The binder covers a largely helical patch of aspartate carbamoyltransferase, where leucine, phenylalanine and alanine side chains lie among polar and charged residues, bordered by loops. It is a 67-residue minibinder that meets this surface with its second and third helices.

Target sequence: MLNAGDGANQHPTQTLLDLFTIQETQGRLENLNIAMVGDLKYGRTVHSLTQALAKFNGNRFFFIAPDALAMPQYILDMLDEKSIPWSLHASIEEVMGNVDILYMTRVQKERLDPSEYANVKAQFVLRASDLEGARDNMKVLHPLPRIDEITTDVDKTPHAWYFQQAGNGIFARQALLALVLNRELAL

Starting binder sequence: MTLFERWKERVERLARKIAKQIGSLSLEELASRVKSFFSQLPDDFSDKEVIELMVAFLMTLKRSLNQ

In silico complex, binder last:
């Protein structure tokens, strides 16, 4: 059973929309290098998306998070059980040239001590200059809203796809709400 | 033609029908039709296959609405 978080966030719906957006931009759900950045501990969308992508062959994960917000062990154990490669990285720069999908998340101040939050702002912000060396096909996704983890100079680049991702959400919500509620995905 | 390929064709036809109906039927009515269709899927389709059908539905629906 997925935790939808507090409020109206529907993780199975978001995961389906993210898979749709990945398919739309990459032409496949297999053989992708996916980086997950930010709050990987409490980010329910990241957990659901990782589990869904793990059902497809040839995917590889890069995890970039503060130590206090690391991906939970049950996700890492699932990846190991399926022999899916993953690795931990200190920065987005370490992986940028090897990524098809860069999935950014918001880090909430409430989940870190103030000193930890200051470090996150210094370490895990995506700027347009960080996109040098990115693959031509690479897309940046974010389930929005963002605060300052993606600077506005990224918005104008061809890699920025989070507004298109949000547009896919509006379109599909009108058509698919009952699908998600009726046939619960094992996400 | 495999069973999966037959269902993929059926889901794509559903998406095209839904696209024609968005202006005339409520969201609840459209969701009910999609729900009814997906409740008929064989129980032995894997989670991967169900995801692929749902993504095929969305791809076809978006393409149909943008035309």
């Amino acid at each position: 059973m997925l935790n939808a978080g507090d409020g109206a966030n529907q993780h199975p719906t978001q995961t389906l929309l993210d898979l749709f957006t990945i398919q739309e931009t990459q032409g496949r759900l297999e053989n992708l290098n996916i980086a997950m950045v930010g709050d990987l501990k409490y980010g329910r969308t990241v957990h659901s998306l990782t589990q869904a992508l793990a059902k497809f062959n040839g995917n590889r994960f890069f995890f970039i998070a503060p130590d206090a917000l690391a991906m939970p062990q049950y996700i890492l154990d699932m990846l190991d059980e399926k022999s899916i490669p993953w690795s931990l990285h200190a920065s987005i720069e370490e992986v940028m040239g090897n990524v098809d999908i860069l999935y950014m998340t918001r880090v909430q101040k409430e989940r870190l001590d103030p000193s930890e939050y200051a470090n996150v702002k210094a370490q895990f912000v995506l700027r347009a200059s960080d996109l040098e060396g990115a693959r031509d096909n690479m897309k940046v996704l974010h389930p929005l809203p963002r605060i300052d983890e993606i600077t506005t100079d990224v918005d104008k680049t061809p890699h920025a796809w989070y507004f298109q991702q949000a547009g896919n959400g509006i379109f599909a919500r009108q058509a698919l709400l009952a699908l998600v509620l009726n046939r619960e995905l094992a996400l | 033609m495999t069973l999966f390929e037959r269902w993929k064709e059926r889901v794509e036809r559903l998406a095209r029908k839904i696209a024609k109906q968005i202006g005339s039927l409520s969201l609840e009515e459209l969701a009910s039709r999609v729900k009814s269709f997906f409740s008929q899927l064989p129980d032995d389709f894997s989670d991967k296959e169900v995801i692929e059908l749902m993504v095929a539905f969305l791809m076809t629906l978006k393409r149909s609405l943008n035309q």

All structures and binding effects described here come from computation, and none has been measured. Substitutions always refer to the binder, and each mutant is made from, and compared with, the best design so far.

## Mutant 1

Problem: What does K48H, in helix 3, do to binding?

Solution: It is predicted to diminish binding. Histidine still rests against target K55 and F56 but loses lysine's salt bridge to target E30, probably because it is shorter and mostly uncharged. Binder F38 and M54 also lose contact with target L179.

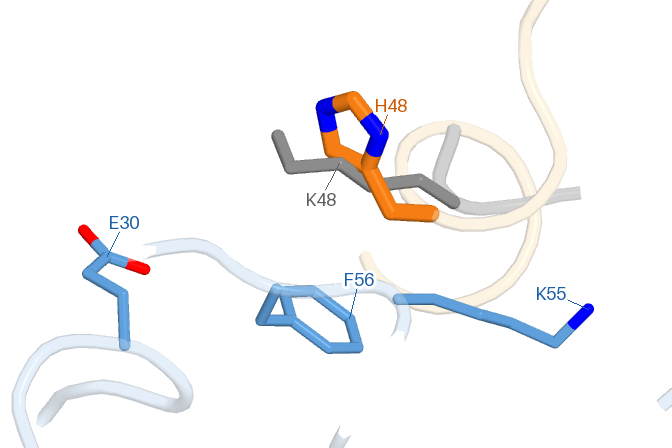
K48H beside target E30, K55 and F56, with the old side chain gray, the new one orange and target residues blue. In every panel, a dashed line is a polar contact in that particular model; only those that persist from model to model count as bonds in the text.

## Mutant 2

Problem: How does K62I, late in helix 3, fare?

Solution: The mutant is a far poorer predicted binder. Lysine lays its carbon chain against target F20 and F171, while its tip pairs with target E24 and hydrogen-bonds to N168. Isoleucine can make neither polar interaction, which may explain why the mutant cannot be placed reliably.

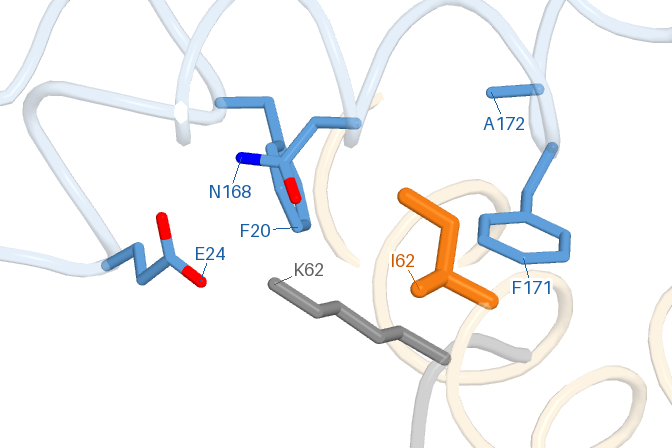
K62I with target F20, E24, N168 and F171.

## Mutant 3

Problem: What follows from K35R in helix 2?

Solution: Predicted binding is essentially unchanged, and the starting design stays. Lysine touches target A178 and N182, with a backbone hydrogen bond to the latter. Arginine only grazes both, suggesting that these contacts contribute little.

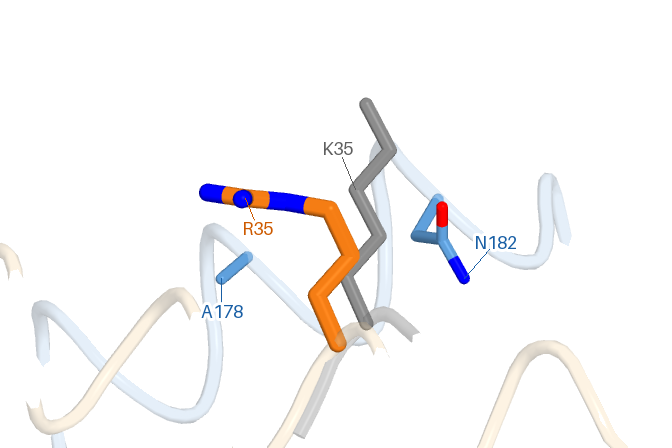
K35R near target A178 and N182.

## Mutant 4

Problem: Q21N/V34I/K48R alters all three helices. What is the result?

Solution: The combination is predicted to boost binding greatly and becomes the best design so far. Isoleucine, one carbon larger than valine, keeps target L179 and adds A175 and A178, plausibly filling this nonpolar spot better. Binder R48 keeps target K55 and F56 without the E30 salt bridge, and position 21 has no lasting contact either way. Binder L58 gains target L179, while binder M54 loses target R183. No single substitution can be credited.

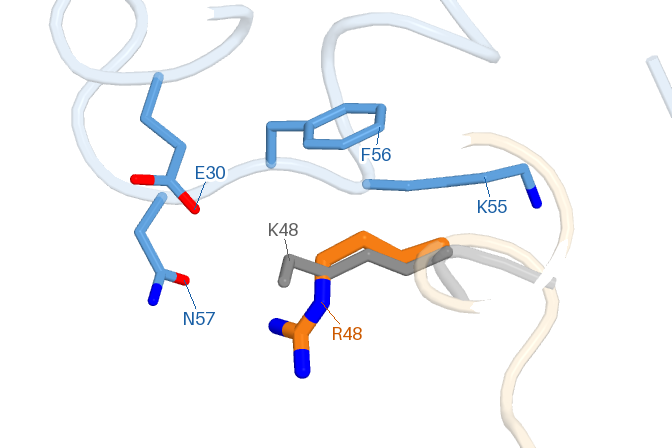
K48R with target E30, K55 and F56.

## Mutant 5

Problem: What happens with M54A, midway along helix 3?

Solution: A weaker binder is expected. Methionine spans target L16, L179 and L185, whereas alanine reaches only L179. New contacts, from binder L30 to target Q174 and binder V50 to target E184, apparently cannot replace that hydrophobic packing.

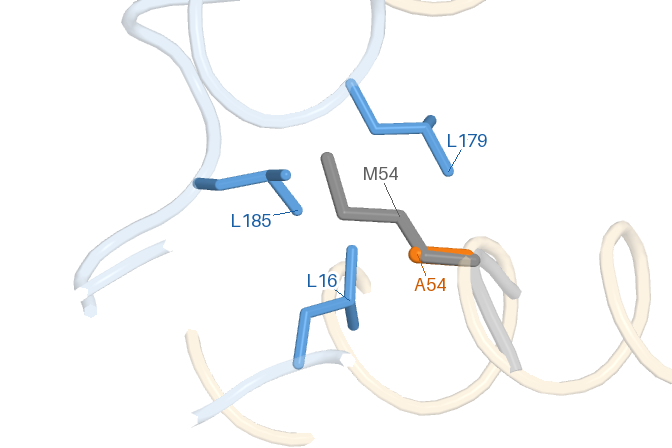
M54A among target L16, L179 and L185.

## Mutant 6

Problem: How does M54D/L61A/L65I, all in helix 3, compare?

Solution: It is a poorer predicted binder. Aspartate gains a salt bridge to target R183 but loses L185 and puts a charge against target L16 and L179, probably at a cost. Binder A61 nearly lets go of target F171, which I65 still touches. Binder V50 and I51 also lose contacts, so the cause may be shared.

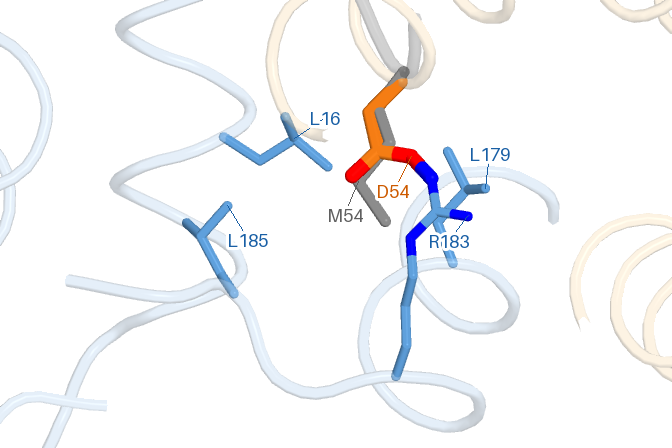
M54D with target L16, L179, R183 and L185.

## Mutant 7

Problem: L58V exchanges one hydrophobic residue for another in helix 3. What is the effect?

Solution: It is predicted to diminish binding sharply. Leucine fits against target L16, F20 and L179, while the valine mutant has no dependable modelled arrangement. The shorter, beta-branched side chain probably cannot reach into this cluster.

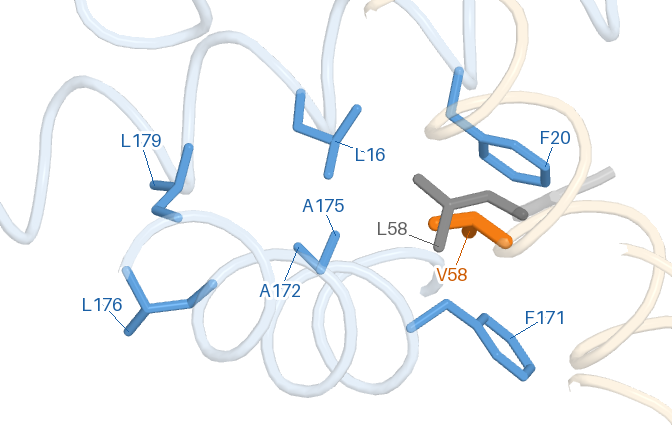
L58V amid target residues including L16, F20 and L179.

## Mutant 8

Problem: What does M54A/M59I/L61Y do in helix 3?

Solution: This mutant is expected to be a much weaker binder. Alanine again gives up target L16 and L185. Binder I59 retains target F20, Q23 and E24, Y61 retains target F171, and R48 gains a salt bridge to target E30. M54A is unfavorable alone, but the contacts do not explain the larger drop here.

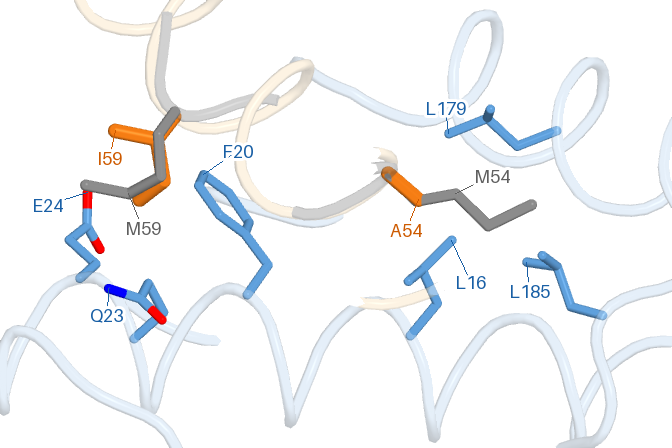
M59I and M54A with target L16, F20, Q23, E24, L179 and L185.

## Mutant 9

Problem: L61R puts a charge in helix 3. How does binding respond?

Solution: The mutant is a better predicted binder and is carried forward. Leucine leans on target F171, whereas arginine only brushes F171 and A172, so the contacts do not account for the gain. Arginine may simply suit a partly exposed position.

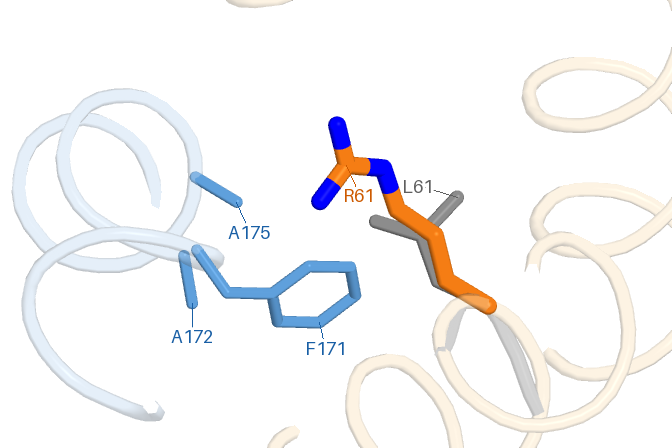
L61R near target F171, A172 and A175.

## Mutant 10

Problem: What comes of E52G in helix 3?

Solution: A much weaker binder is expected. Glycine removes a negative charge near target E30, but also the contact with target F56. Binder L27, I34 and I51 each lose a contact while L58 gains others. Lost packing and glycine's low helix propensity probably outweigh any relief from repulsion.

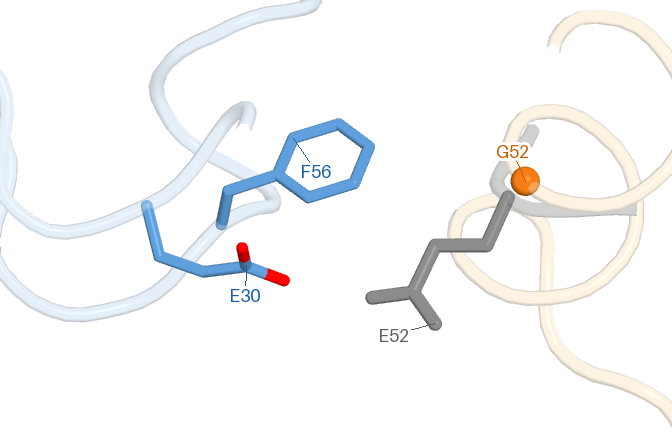
E52G beside target E30 and F56.

## Mutant 11

Problem: How does L27K/K35R/M59I, spanning helices 2 and 3, perform?

Solution: It is predicted to boost binding, and all three substitutions are kept. Binder K27 still meets target Q174, I59 preserves methionine's contacts with target F20, Q23 and E24, and R35 loosens the contact with target N182. Binder K62 now also presses against target E24. These small shifts do not reveal which substitution matters, though K35R alone was neutral earlier.

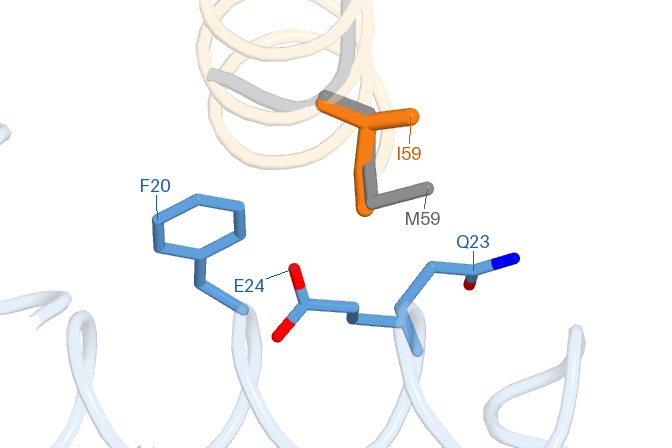
M59I with target F20, Q23 and E24.

## Mutant 12

Problem: What is the outcome of L30I/E52K/L58K?

Solution: It is a far poorer predicted binder, with no trustworthy model of the complex. Beforehand, binder L30 touches target Q174, E52 touches target F56, and L58 nestles among target L16, F20, L176 and L179. Burying lysine's charge in that cluster is a likely cause, although the other substitutions may contribute.

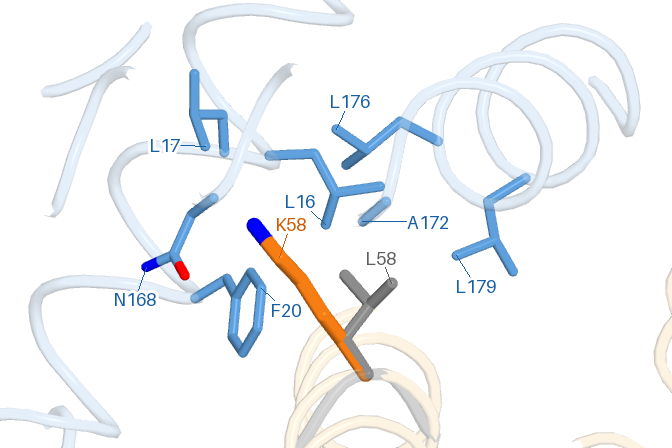
L58K laid onto the earlier design's pose, with target L16, F20, L176 and L179.

## Mutant 13

Problem: How does R48M/E52D/I59V affect binding through helix 3?

Solution: The trio is predicted to diminish binding severely, leaving the binder's placement uncertain. Methionine removes a positive charge beside target K55 and F56, aspartate shortens the side chain that reaches F56, and valine offers less surface to target F20, Q23 and E24. Several modest losses may add up.

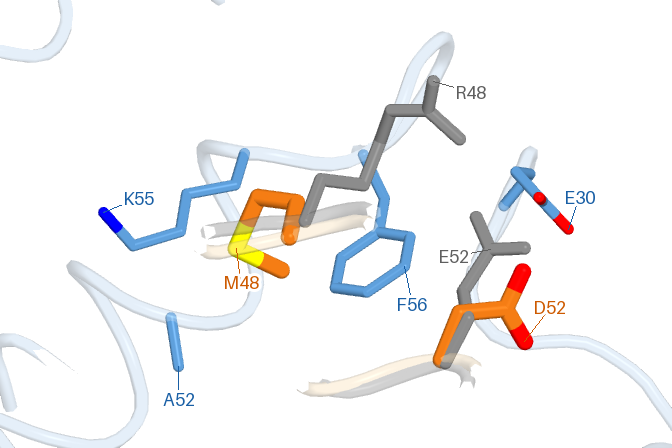
R48M and E52D overlaid on the earlier design's pose, near target E30, K55 and F56.

## Mutant 14

Problem: What does R48I do by itself?

Solution: The mutant is expected to be a weaker binder. Both side chains contact target K55 and F56, so no lost partner explains it. Together with K48H, this suggests that position 48 prefers a long, positive side chain, perhaps because target E30 is nearby.

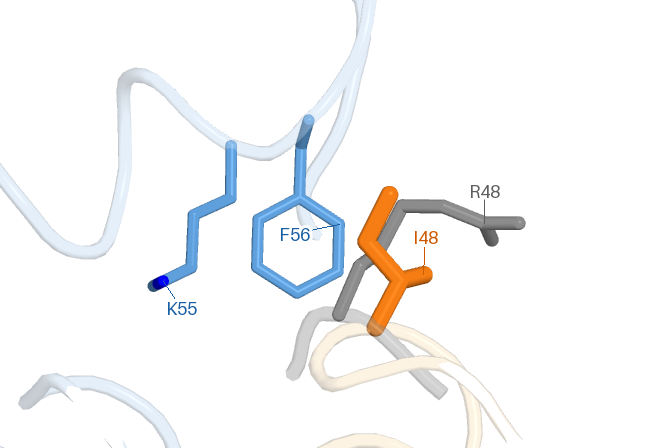
R48I against target K55 and F56.

## Mutant 15

Problem: How does F38I/D47S/V55R, across helices 2 and 3, turn out?

Solution: It is a much poorer predicted binder, and no convincing bound arrangement emerges. Binder F38 had rested on target L179, D47 had formed a salt bridge with target K55, and binder V55 had fitted against target L19, F20 and Q23. Serine cannot keep the salt bridge, and arginine is probably too large and polar for valine's site, but their effects cannot be separated.

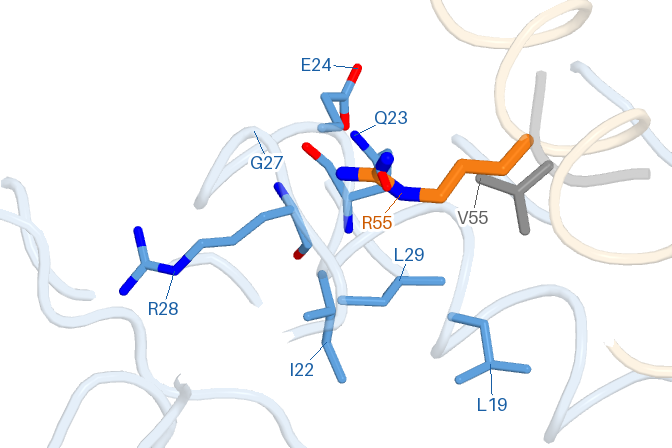
V55R placed on the earlier design's pose, with target L19, Q23, E24 and L29.

## Mutant 16

Problem: K27E reverses a charge in helix 2. What changes?

Solution: Predicted binding stays about level, so K27 remains. Glutamate keeps the contact with target Q174, adds a hydrogen bond to it and forms a salt bridge with target R173. Such bonds may only repay the cost of displacing water.

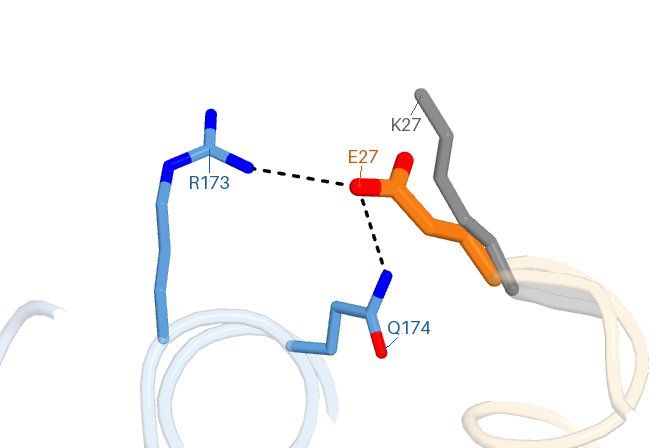
K27E with target R173 and Q174.

## Mutant 17

Problem: What results from K27E/I34F/I59K?

Solution: Expect a much weaker binder. The binder shifts on the target, with F34 touching target Q174, A175 and A178 but missing L179. Binder K59 keeps only target F20, and E27 leaves target Q174 to skim R173 and L177. Since K27E alone is neutral, the bulky ring, the new lysine or both are probably responsible.

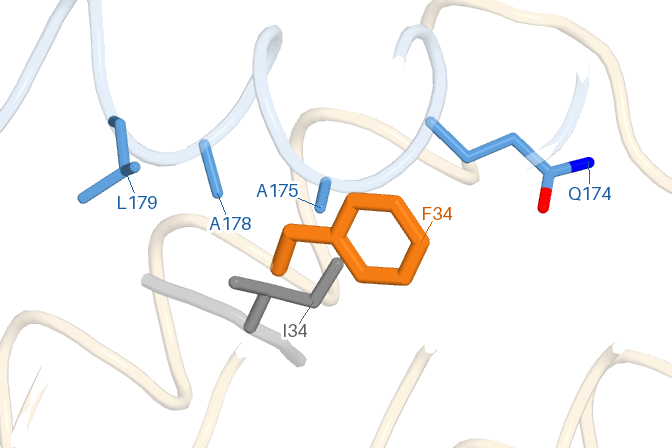
I34F with target Q174, A175, A178 and L179.

## Mutant 18

Problem: How does R48Q/V50I/L58K, within helix 3, fare?

Solution: It is predicted to diminish binding greatly, and the complex cannot be modelled with confidence. Glutamine removes the charge at position 48, and isoleucine enlarges a side chain that meets target L185. Both mutants carrying L58K fare badly, which suggests, without isolating it, that the target's leucine-rich cluster rejects a charge.

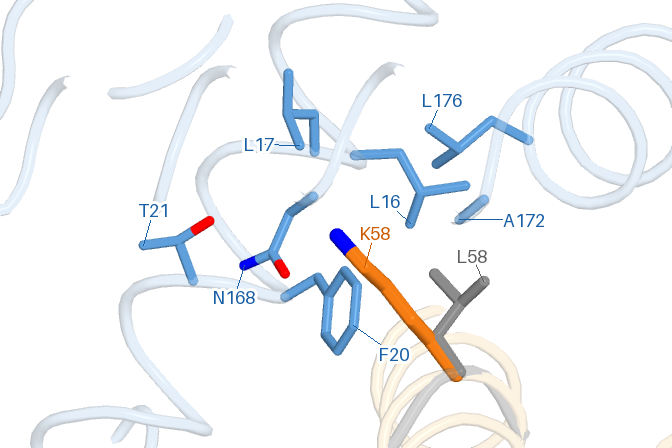
L58K superimposed on the earlier design's pose, with target L16, F20, A172 and L176.

## The best design and what the target wants

Mutant 11 is the best overall. It carries Q21N/L27K/V34I/K35R/K48R/M59I/L61R and is a far better predicted binder than the start, with a confidently modelled interface.

Final binder sequence: MTLFERWKERVERLARKIAKNIGSLSKEELASRIRSFFSQLPDDFSDREVIELMVAFLITRKRSLNQ

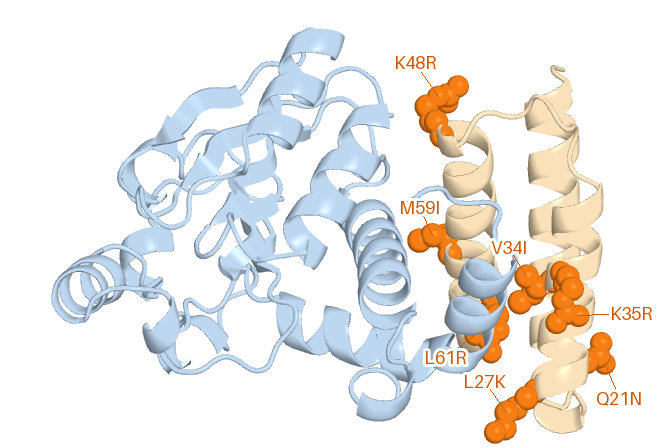
The final complex, with the target pale blue, the binder pale orange and side chains that differ from the start as orange spheres.

The predictions favor a hydrophobic core along helix 3: leucine at 58 for target L16, F20, L176 and L179, methionine at 54 for target L16, L179 and L185, and compact nonpolar residues at 55 and 59 beside target F20. From helix 2, isoleucine at 34 covers target A175, A178 and L179.

Around this core, they favor long, charged side chains: lysine at 62 for target E24 and N168, arginine or lysine at 48, glutamate at 52 against target F56, and arginine at 61. Positions 27 and 35 tolerate the alternatives tested singly. The predictions argue against shortening the side chains at 54 or 58, placing glycine at 52 or isoleucine at 48 or 62, and, less certainly, adding charge to the core or an aromatic ring at 34.